# Editing a minibinder against dephospho-CoA kinase

The target is dephospho-CoA kinase from Bacillaceae.

Target sequence: MLLGLNPDEVRLADHSPGWKTEFQKVRKNLLENTNIPDSHIAHIGSTAITGIPAKPVIDVMAAVEDLAAIDKQLIAGLRAAGFLQLKVKRPGEMVFARFADEDYKIKTHFLHLVEYEGVLWKNLLFFRDYLNDNEDARKEYVQLKLDYIKNISTGIKAYTEYKESFVNRITELRGTEEK

Starting binder sequence: QTIEEYWRRLFNIPDDVERLLSMSEDAARDEFLEAAARNGGDYGGDDDFEDYDEEILFRLFLRFLRRYRQQ

Folding the sequences together gives this model.
């Protein structure tokens, strides 16, 4: 098992074919424990982008029609699938994690619960798909990640700003390509 | 404040240990959540646990109780 980061750890792992296999296990688990349709579950983030290094943590996106209408049955189903909600304040999503340890310190997976066909759903899928189709964009993203590792103790805010700028530039292409 | 200090504010340790461990997990969860709500809300510690929702804190609490009983 090569998944997991400690709370303060920032580390990139070489791309692993096992990441797609792990996503498929999570997808099956969600289908077995929730009423989320298969069409509403996606592998996202850097582990879903071919051939690039990533934090060894699987990002899963799942979608519902309305985040304001989440019920106890869905929360219990996510819990049965191993996903426990994090106290994160991010507009447009609820974030859950799976853990490798009984102290809940080593996160191995994140689940991003969003609204189906909403802005975040579309942007995260477009980002994944665009990078899978564009080698130059992938190389730029990898370099940005490597620059972060080099500057971690002094550049956390700067890295966040670089990452957001790159991500926004790519997702703005969705608007122009959809024209 | 440590997470153990928080739990001891919610419950009488050791007096409540066997009672809480003898009930169903769902009943213990409900009692934990009710106690947390009555006693001032969120855990506000300076450790790694402050980002966690009450479900994670409850699961850590049950683990603490089980380890306590085994001493």
């Amino acid at each position: 098992m090569l998944l997991g980061l400690n709370p303060d750890e920032v580390r990139l792992a070489d791309h692993s074919p096992g990441w797609k296999t792990e996503f498929q296990k999570v997808r099956k688990n969600l289908l077995e424990n929730t009423n989320i349709p298969d069409s509403h579950i996606a592998h996202i983030g850097s582990t879903a982008i071919t051939g690039i290094p990533a934090k060894p943590v699987i990002d899963v996106m799942a979608a519902v029609e309305d985040l304001a209408a989440i019920d106890k049955q869905l929360i219990a189903g996510l819990r049965a699938a191993g996903f426990l909600q994090l106290k994160v304040k991010r507009p447009g999503e609820m974030v859950f994690a799976r853990f490798a340890d009984e102290d809940y310190k080593i996160k191995t997976h994140f689940l991003h619960l969003v609204e189906y066909e909403g802005v975040l759903w579309k942007n995260l899928l477009f980002f994944r798909d665009y990078l899978n189709d564009n080698e130059d964009a992938r190389k730029e993203y990898v370099q940005l990640k490597l620059d972060y590792i080099k500057n971690i103790s002094t550049g956390i805010k700067a890295y966040t700003e670089y990452k957001e700028s790159f991500v926004n530039r790519i997702t703005e292409l969705r608007g122009t390509e959809e024209k | 404040q440590t997470i153990e200090e928080y739990w001891r504010r919610l419950f009488n340790i050791p007096d409540d240990v066997e009672r809480l461990l003898s009930m169903s997990e769902d009943a213990a969860r409900d009692e934990f959540l009710e106690a947390a709500a009555r006693n001032g809300g969120d855990y506000g510690g300076d450790d790694d646990f402050e980002d966690y929702d009450e479900e994670i804190l409850f699961r850590l609490f049950l683990r603490f109780l089980r380890r306590y009983r085994q001493q």

All structures and binding effects here are computed predictions, not measurements.

## Candidate 1: Glu50Arg/Arg59Lys

The predicted binding call for Glu50Arg/Arg59Lys is essentially no change. One edit reverses a charge in a binder loop, and the other swaps two positive side chains in helix 4. Neither this candidate nor the starting design can be placed reliably on the target, so there are no contacts to interpret. The starting design remains the template, the best design so far and the basis for the next edits.

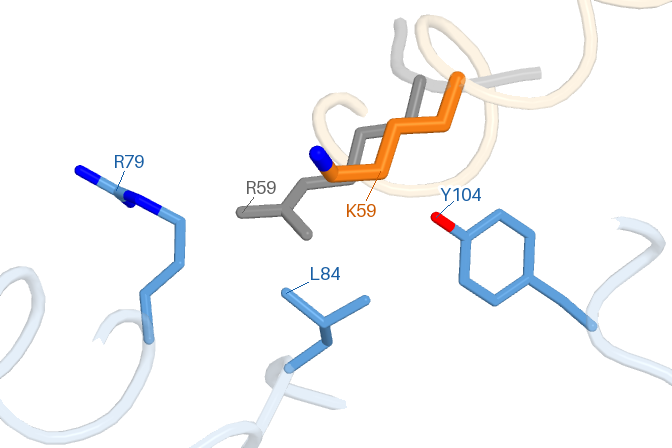
Arg59Lys near target Arg79, Leu84 and Tyr104, with the old side chain gray, the new one orange and target residues blue. Dashes in these pictures mark polar contacts in a single prediction; only those that persist from model to model count as bonds in the text.

## Candidate 2: Ser24Asp/Asp53Gly

Following Ser24Asp/Asp53Gly, predicted binding is enhanced, and both loop edits enter the template. The binder now takes a definite position, with its Gly53 hydrogen-bonded to target Gln85, backbone to backbone. Glycine has no side chain and permits unusual backbone angles, which may let the chains meet. Binder Asp24 makes no lasting contact, so Gly53 is the likelier contributor, though neither edit is tested alone.

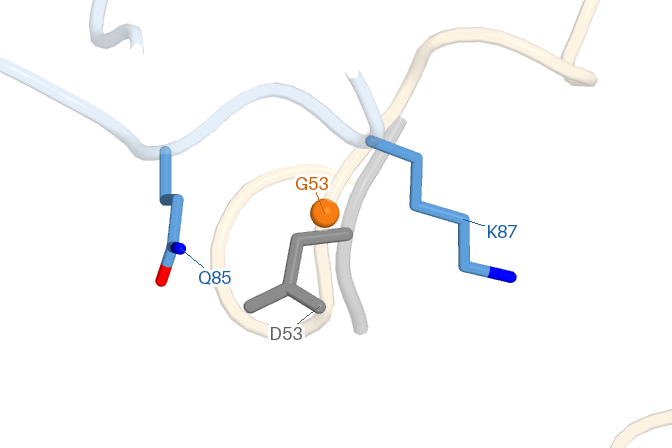
Asp53Gly with target Gln85 and Lys87.

## Candidate 3: Asp48Glu/Asp51Glu

The Asp48Glu/Asp51Glu variant is a keeper, predicted to bind far better, and becomes the template. Each edit lengthens an acidic loop side chain by one carbon. Binder Glu51 keeps a backbone hydrogen bond with target Lys87 and adds a salt bridge to Lys107, while binder residue 48 begins to graze target Lys105. Better reach toward these lysines plausibly outweighs a lost salt bridge between binder Glu55 and target Arg79.

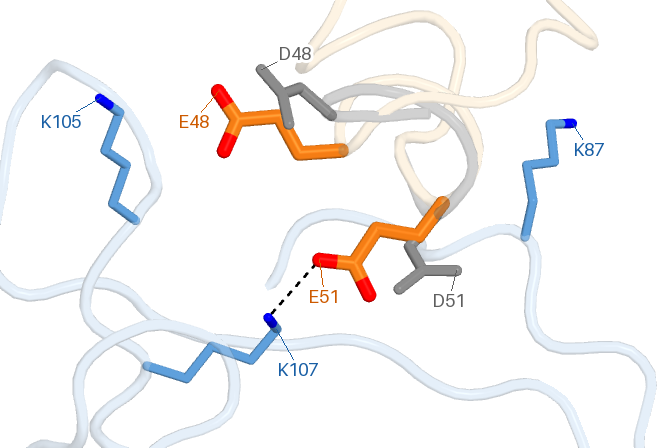
Asp48Glu and Asp51Glu with target Lys87, Lys105 and Lys107.

## Candidate 4: Asp42Tyr/Gly53Asp

The computed binding call for Asp42Tyr/Gly53Asp is a large loss, so the template stands. In the binder loop, Asp42 forms a salt bridge with target Lys87, which the neutral tyrosine only brushes. Binder Asp53 rests against target Gln85 without glycine's backbone hydrogen bond. Either loss could matter, and the return of binder Glu55's bridge to target Arg79 does not compensate.

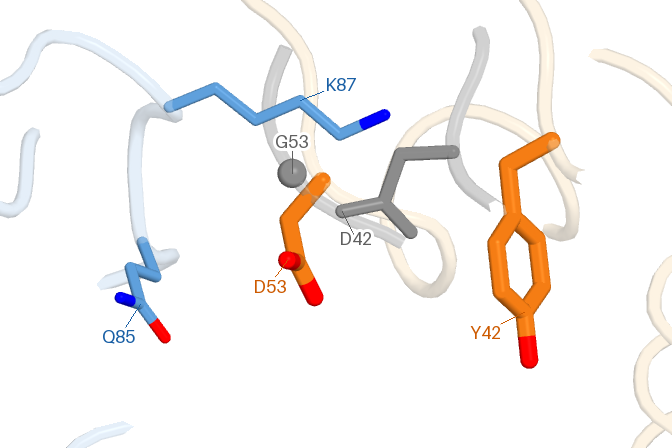
Asp42Tyr and Gly53Asp with target Gln85 and Lys87.

## Candidate 5: Tyr52Asp/Ile56Leu

Following Tyr52Asp/Ile56Leu, modelled binding is sharply reduced, and the binder has no reliable placement. In the template, loop residue Tyr52 lies against target Tyr104 and hydrogen-bonds to its backbone, while Ile56 in helix 4 nestles among target Leu84, Phe99 and Tyr104. Aspartate replaces a ring with a charge beside this hydrophobic patch, and leucine branches differently from isoleucine. Either could spoil the fit.

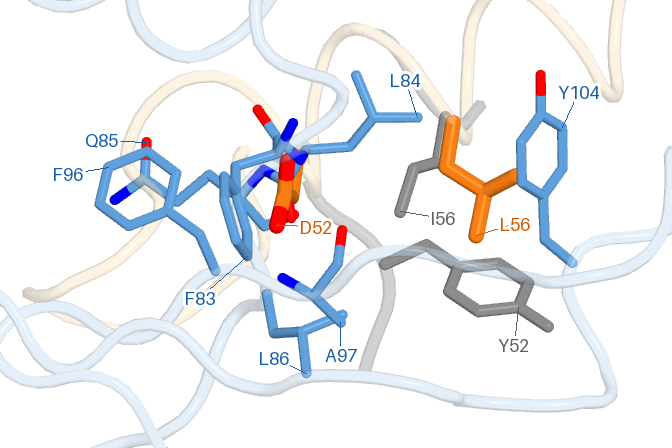
Tyr52Asp and Ile56Leu laid onto the template's pose, with target residues including Leu84, Gln85, Leu86 and Tyr104.

## Candidate 6: Asn39Tyr/Gly53Asp

The Asn39Tyr/Gly53Asp variant is one to drop, predicted to bind far worse. Binder position 39, in helix 3, has no stable target contact before or after. Asp53 again forfeits the backbone bond to target Gln85. Binder Asp42 also loses its bridge to target Lys87, although binder Glu55 regains target Arg79. Two large losses now share Gly53Asp, suggesting that this loop position is better suited to glycine.

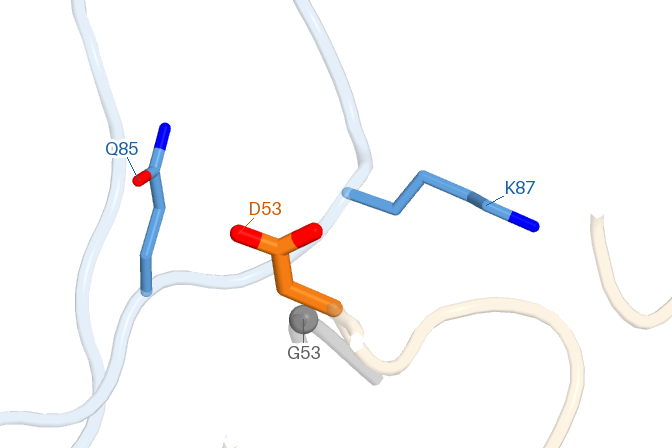
Gly53Asp with target Gln85 and Lys87.

## Candidate 7: Glu50Arg/Arg59Leu

The predicted binding call for Glu50Arg/Arg59Leu is a gain, and both edits join the template. Binder Arg59 lies against target Leu84 and Tyr104 and hydrogen-bonds to the latter, but holds its positive charge near target Arg79. Leucine gives up the hydrogen bond, keeps the packing and presumably relieves the repulsion.

Target Arg79 now forms a salt bridge with binder Glu55 and touches binder Arg29, while binder Asp42 loses its bridge to target Lys87. Binder residue 50 only skims that lysine with either charge, so the contacts point toward Leu59 without isolating it.

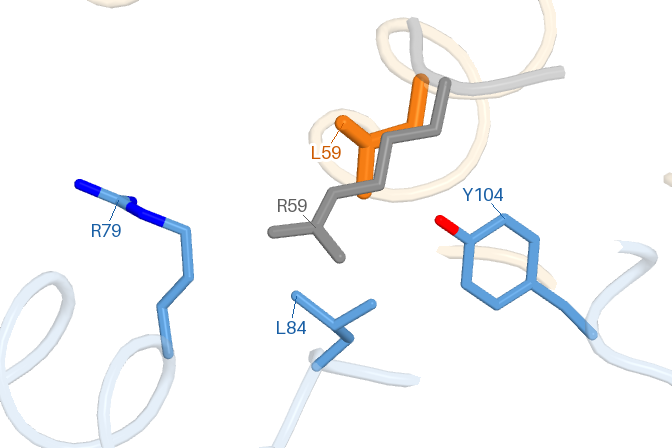
Arg59Leu with target Arg79, Leu84 and Tyr104.

## Candidate 8: Glu55Gln/Leu59Tyr

Following Glu55Gln/Leu59Tyr, expected binding is greatly reduced. Binder Gln55 offers target Arg79 a neutral hydrogen bond in place of a salt bridge. Binder Tyr59 still meets target Leu84 and Tyr104, but is bulkier and more polar than leucine. Binder Arg29 and Tyr43 also lose their contacts with target Arg79 and Lys87, respectively, so the fit may shift more widely.

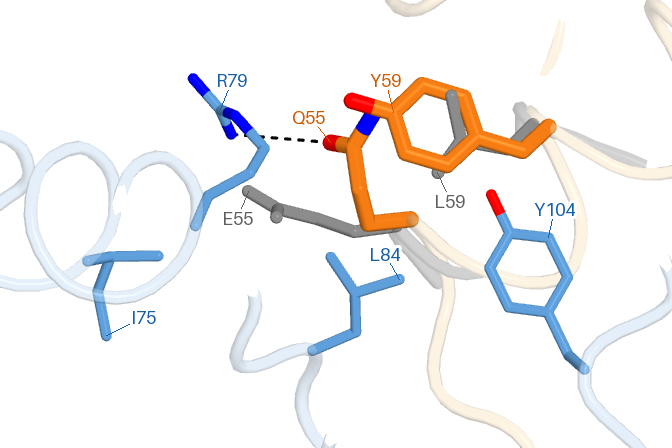
Glu55Gln and Leu59Tyr with target Ile75, Arg79, Leu84 and Tyr104.

## Candidate 9: Trp7Phe/Gln70Arg

The Trp7Phe/Gln70Arg variant is dropped, as it is predicted to bind worse. Neither binder position, in helices 1 and 4 respectively, has a steady hold on the target before or after. Binder Arg63 stops packing against target Glu102, but the contacts do not otherwise explain the result.

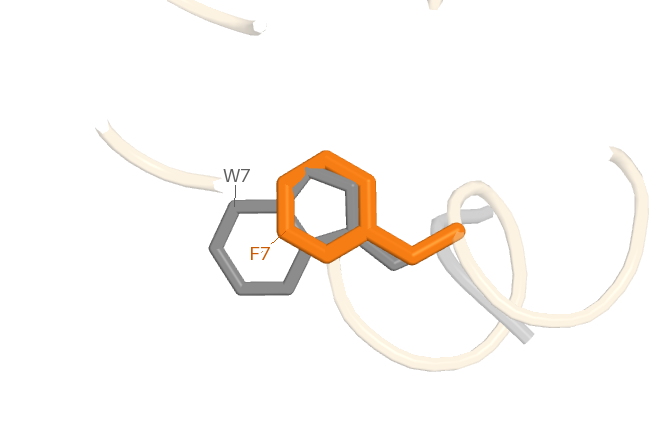
Trp7Phe, with no target residue near enough to draw.

## Candidate 10: Arg50Gln/Glu51Lys

The modelled binding call for Arg50Gln/Glu51Lys is a large loss. Binder residue 50 stays at the fringe of target Lys87. Binder Lys51 retains the backbone bond to that residue but cannot form a salt bridge with target Lys107, and binder Asp42 and Tyr43 lose their Lys87 contacts. A positive charge at position 51 probably sits poorly among the target's lysines.

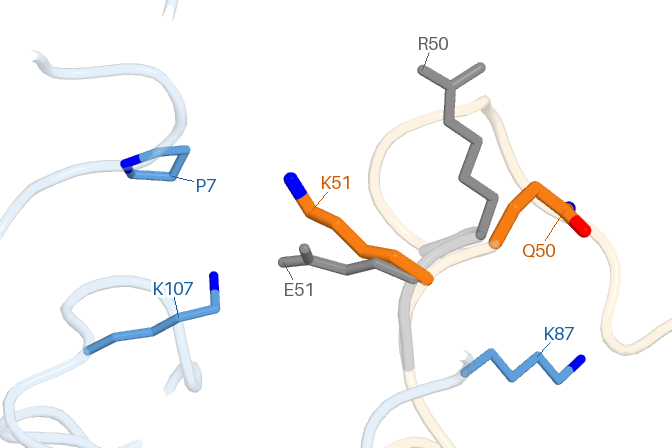
Arg50Gln and Glu51Lys with target Pro7, Lys87 and Lys107.

## Candidate 11: Glu51Asp/Glu54Ile

Following Glu51Asp/Glu54Ile, predicted binding is about unaltered, and the template stays. Binder Asp51 keeps the backbone bond to target Lys87 but loses the bridge to Lys107. Binder position 54, in helix 4, has no persistent contact either way. Unless Ile54 somehow compensates, that bridge is dispensable, which suggests that candidate 10 suffers from more than its removal.

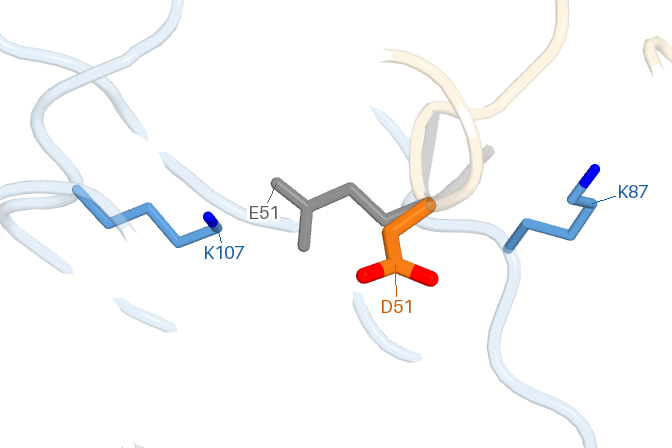
Glu51Asp with target Lys87 and Lys107.

## Candidate 12: Glu55Met/Leu59Met

The Glu55Met/Leu59Met variant is set aside, with weaker computed binding. Binder Met55 touches target Arg79 and Leu84 but has no charge for a salt bridge, and binder Glu25 pairs with Arg79 instead. Binder Met59 keeps target Tyr104 but loses Leu84. Flexible, nonpolar methionine seems an imperfect substitute for the acid, the branched leucine, or both.

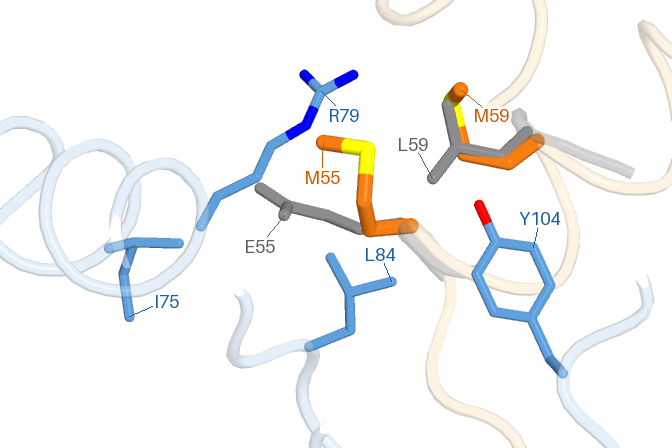
Glu55Met and Leu59Met with target Ile75, Arg79, Leu84 and Tyr104.

## Candidate 13: Arg29Asp/Leu59Asp

The predicted binding call for Arg29Asp/Leu59Asp is a large loss. Binder Arg29, in helix 3, leans on target Arg79 despite their like charges, yet aspartate there gains no salt bridge and simply loses contact. Binder Asp59 touches and hydrogen-bonds to target Tyr104 but leaves Leu84. Drawing a carboxylate out of water onto this hydrophobic patch is likely costly, and binder Asp42, Tyr43 and Arg63 lose contacts too.

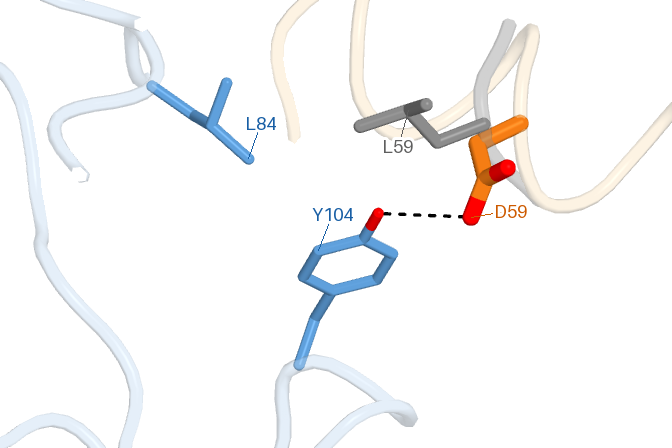
Leu59Asp with target Leu84 and Tyr104.

## Candidate 14: Glu55Tyr/Ile56Phe

Following Glu55Tyr/Ile56Phe, computed binding falls steeply, and the binder's position becomes uncertain. The edits remove the acid paired with target Arg79 and enlarge the side chain seated among target Leu84, Phe99 and Tyr104. Two neighbouring rings may not fit. Both candidates that replace binder Ile56 lose their placement, hinting at a strict shape requirement, though each carries a second edit.

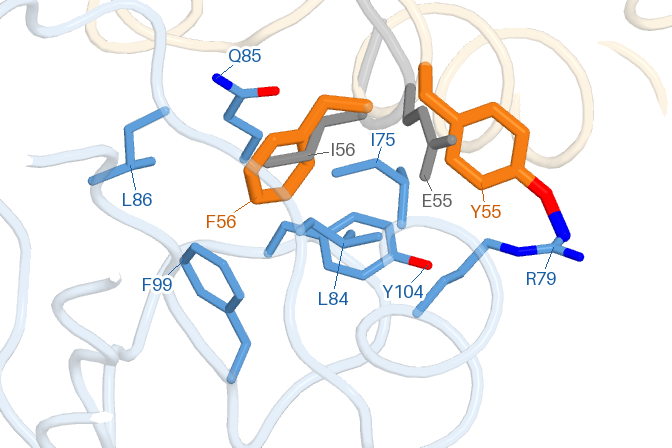
Glu55Tyr and Ile56Phe with target residues including Arg79, Leu84, Phe99 and Tyr104.

## Candidate 15: Leu60Phe/Arg63Ser

The Leu60Phe/Arg63Ser variant is dropped, with far worse predicted binding. In helix 4, binder Phe60 keeps leucine's contact with target Tyr104 and adds Asp103. Binder Arg63, however, supplies a salt bridge to target Asp103 and a hydrogen bond to the Glu102 backbone, and short serine hardly reaches either. Losing these polar links is a plausible cause, though the larger ring may also disturb the fit.

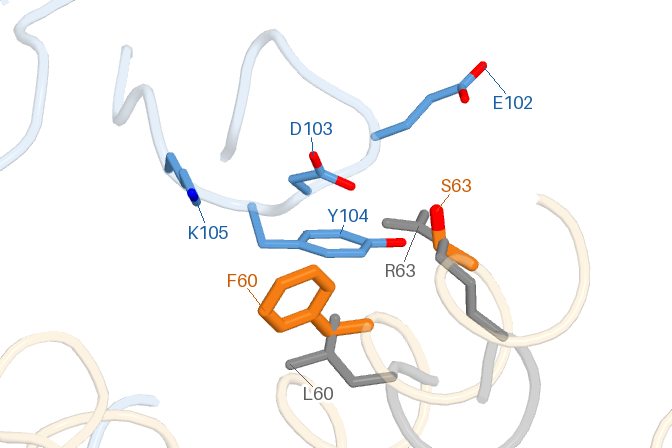
Leu60Phe and Arg63Ser with target Glu102, Asp103, Tyr104 and Lys105.

## Candidate 16: Glu48Asp/Leu59Arg

The computed binding call for Glu48Asp/Leu59Arg is a loss. Both edits restore starting residues. In the current template, Glu48 forms a salt bridge with target Lys105, which the shorter aspartate only grazes. Binder Arg59 still lies against target Leu84 and Tyr104 but brings positive charge back beside Arg79. Shorter reach and renewed repulsion would both agree with candidates 3 and 7.

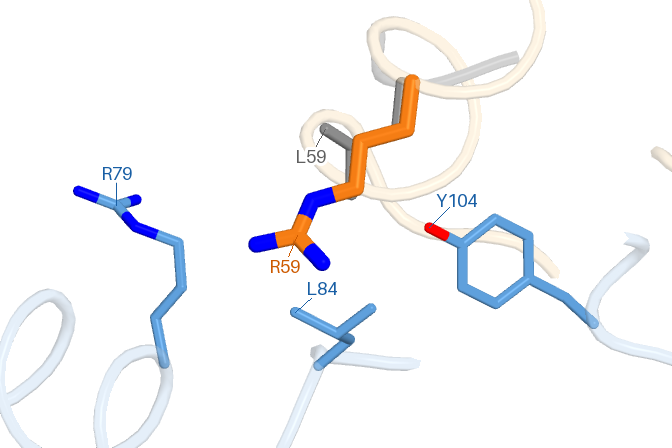
Leu59Arg with target Arg79, Leu84 and Tyr104.

## Candidate 17: Tyr43Trp/Tyr52Asn

Following Tyr43Trp/Tyr52Asn, modelled binding is much reduced. Binder Trp43 loses the backbone hydrogen bond linking Tyr43 to target Lys87. Binder Asn52 keeps neither tyrosine's packing against target Tyr104 nor its hydrogen bond there. Together with candidate 5, this suggests that small polar side chains cannot stand in for Tyr52, although neither candidate changes it alone.

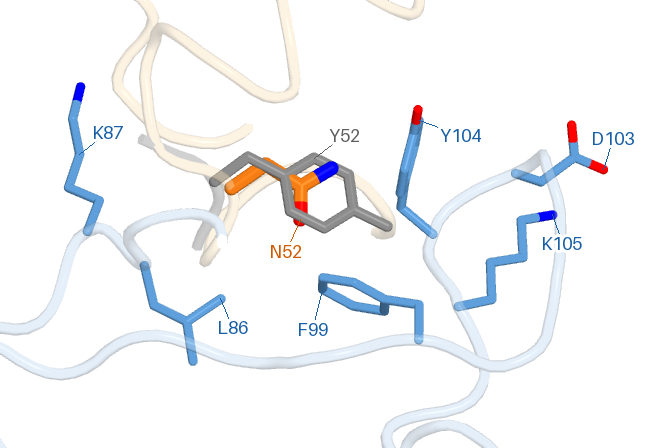
Tyr52Asn with target residues including Lys87, Phe99 and Tyr104.

## Candidate 18: Asp42Asn/Tyr43Ala

The Asp42Asn/Tyr43Ala variant is not kept, as it is expected to bind worse. In the template, Asp42 rests against target Lys87 and Tyr43 hydrogen-bonds to it. With the charge and the ring removed, neither position holds a contact, and binder Arg29 also leaves target Arg79. This stretch of loop probably helps steady the interface.

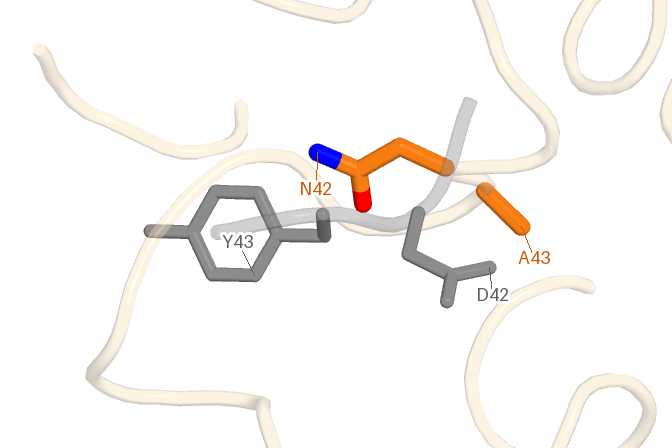
Asp42Asn and Tyr43Ala, with the template laid onto the new pose and no target residue near enough to draw.

## What the predictions favor for this target

The best design is candidate 7, which carries Ser24Asp/Asp48Glu/Glu50Arg/Asp51Glu/Asp53Gly/Arg59Leu. It has a confidently modelled interface and is predicted to bind far better than the start.

Final binder sequence: QTIEEYWRRLFNIPDDVERLLSMDEDAARDEFLEAAARNGGDYGGDDEFREYGEEILFLLFLRFLRRYRQQ

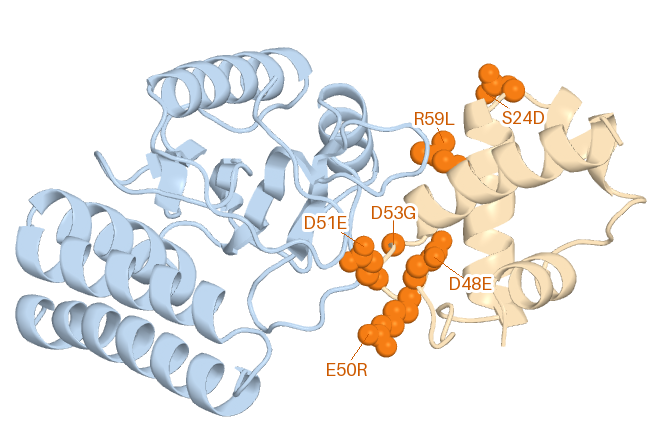
The whole final complex, with the target pale blue, the binder pale orange and side chains that differ from the start as orange spheres.

The predictions favor a close hydrophobic fit to target Leu84, Phe99 and Tyr104, supplied by the ring of binder Tyr52 and the branched side chains of Ile56, Leu59 and Leu60. Alongside, the backbones of binder residues 51 and 53 pair with target Lys87 and Gln85, with glycine preferred at 53. Binder Asp42 and Tyr43 add support at target Lys87.

Around this centre, they favor long side chains of complementary charge: binder Glu48 for target Lys105, Glu55 for target Arg79, and Arg63 for target Asp103. Either acid appears to serve at binder position 51. Binder Asp30 also pairs with target Lys72, but no candidate tests it.

Because every edit comes with a partner, these preferences are inferences. On that footing, the predictions argue against aspartate at binder position 53, either charge at 59, lysine at 51, small polar residues at 52 or 63, removing the acid at 55, and crowding the contact face of helix 4 with aromatic rings.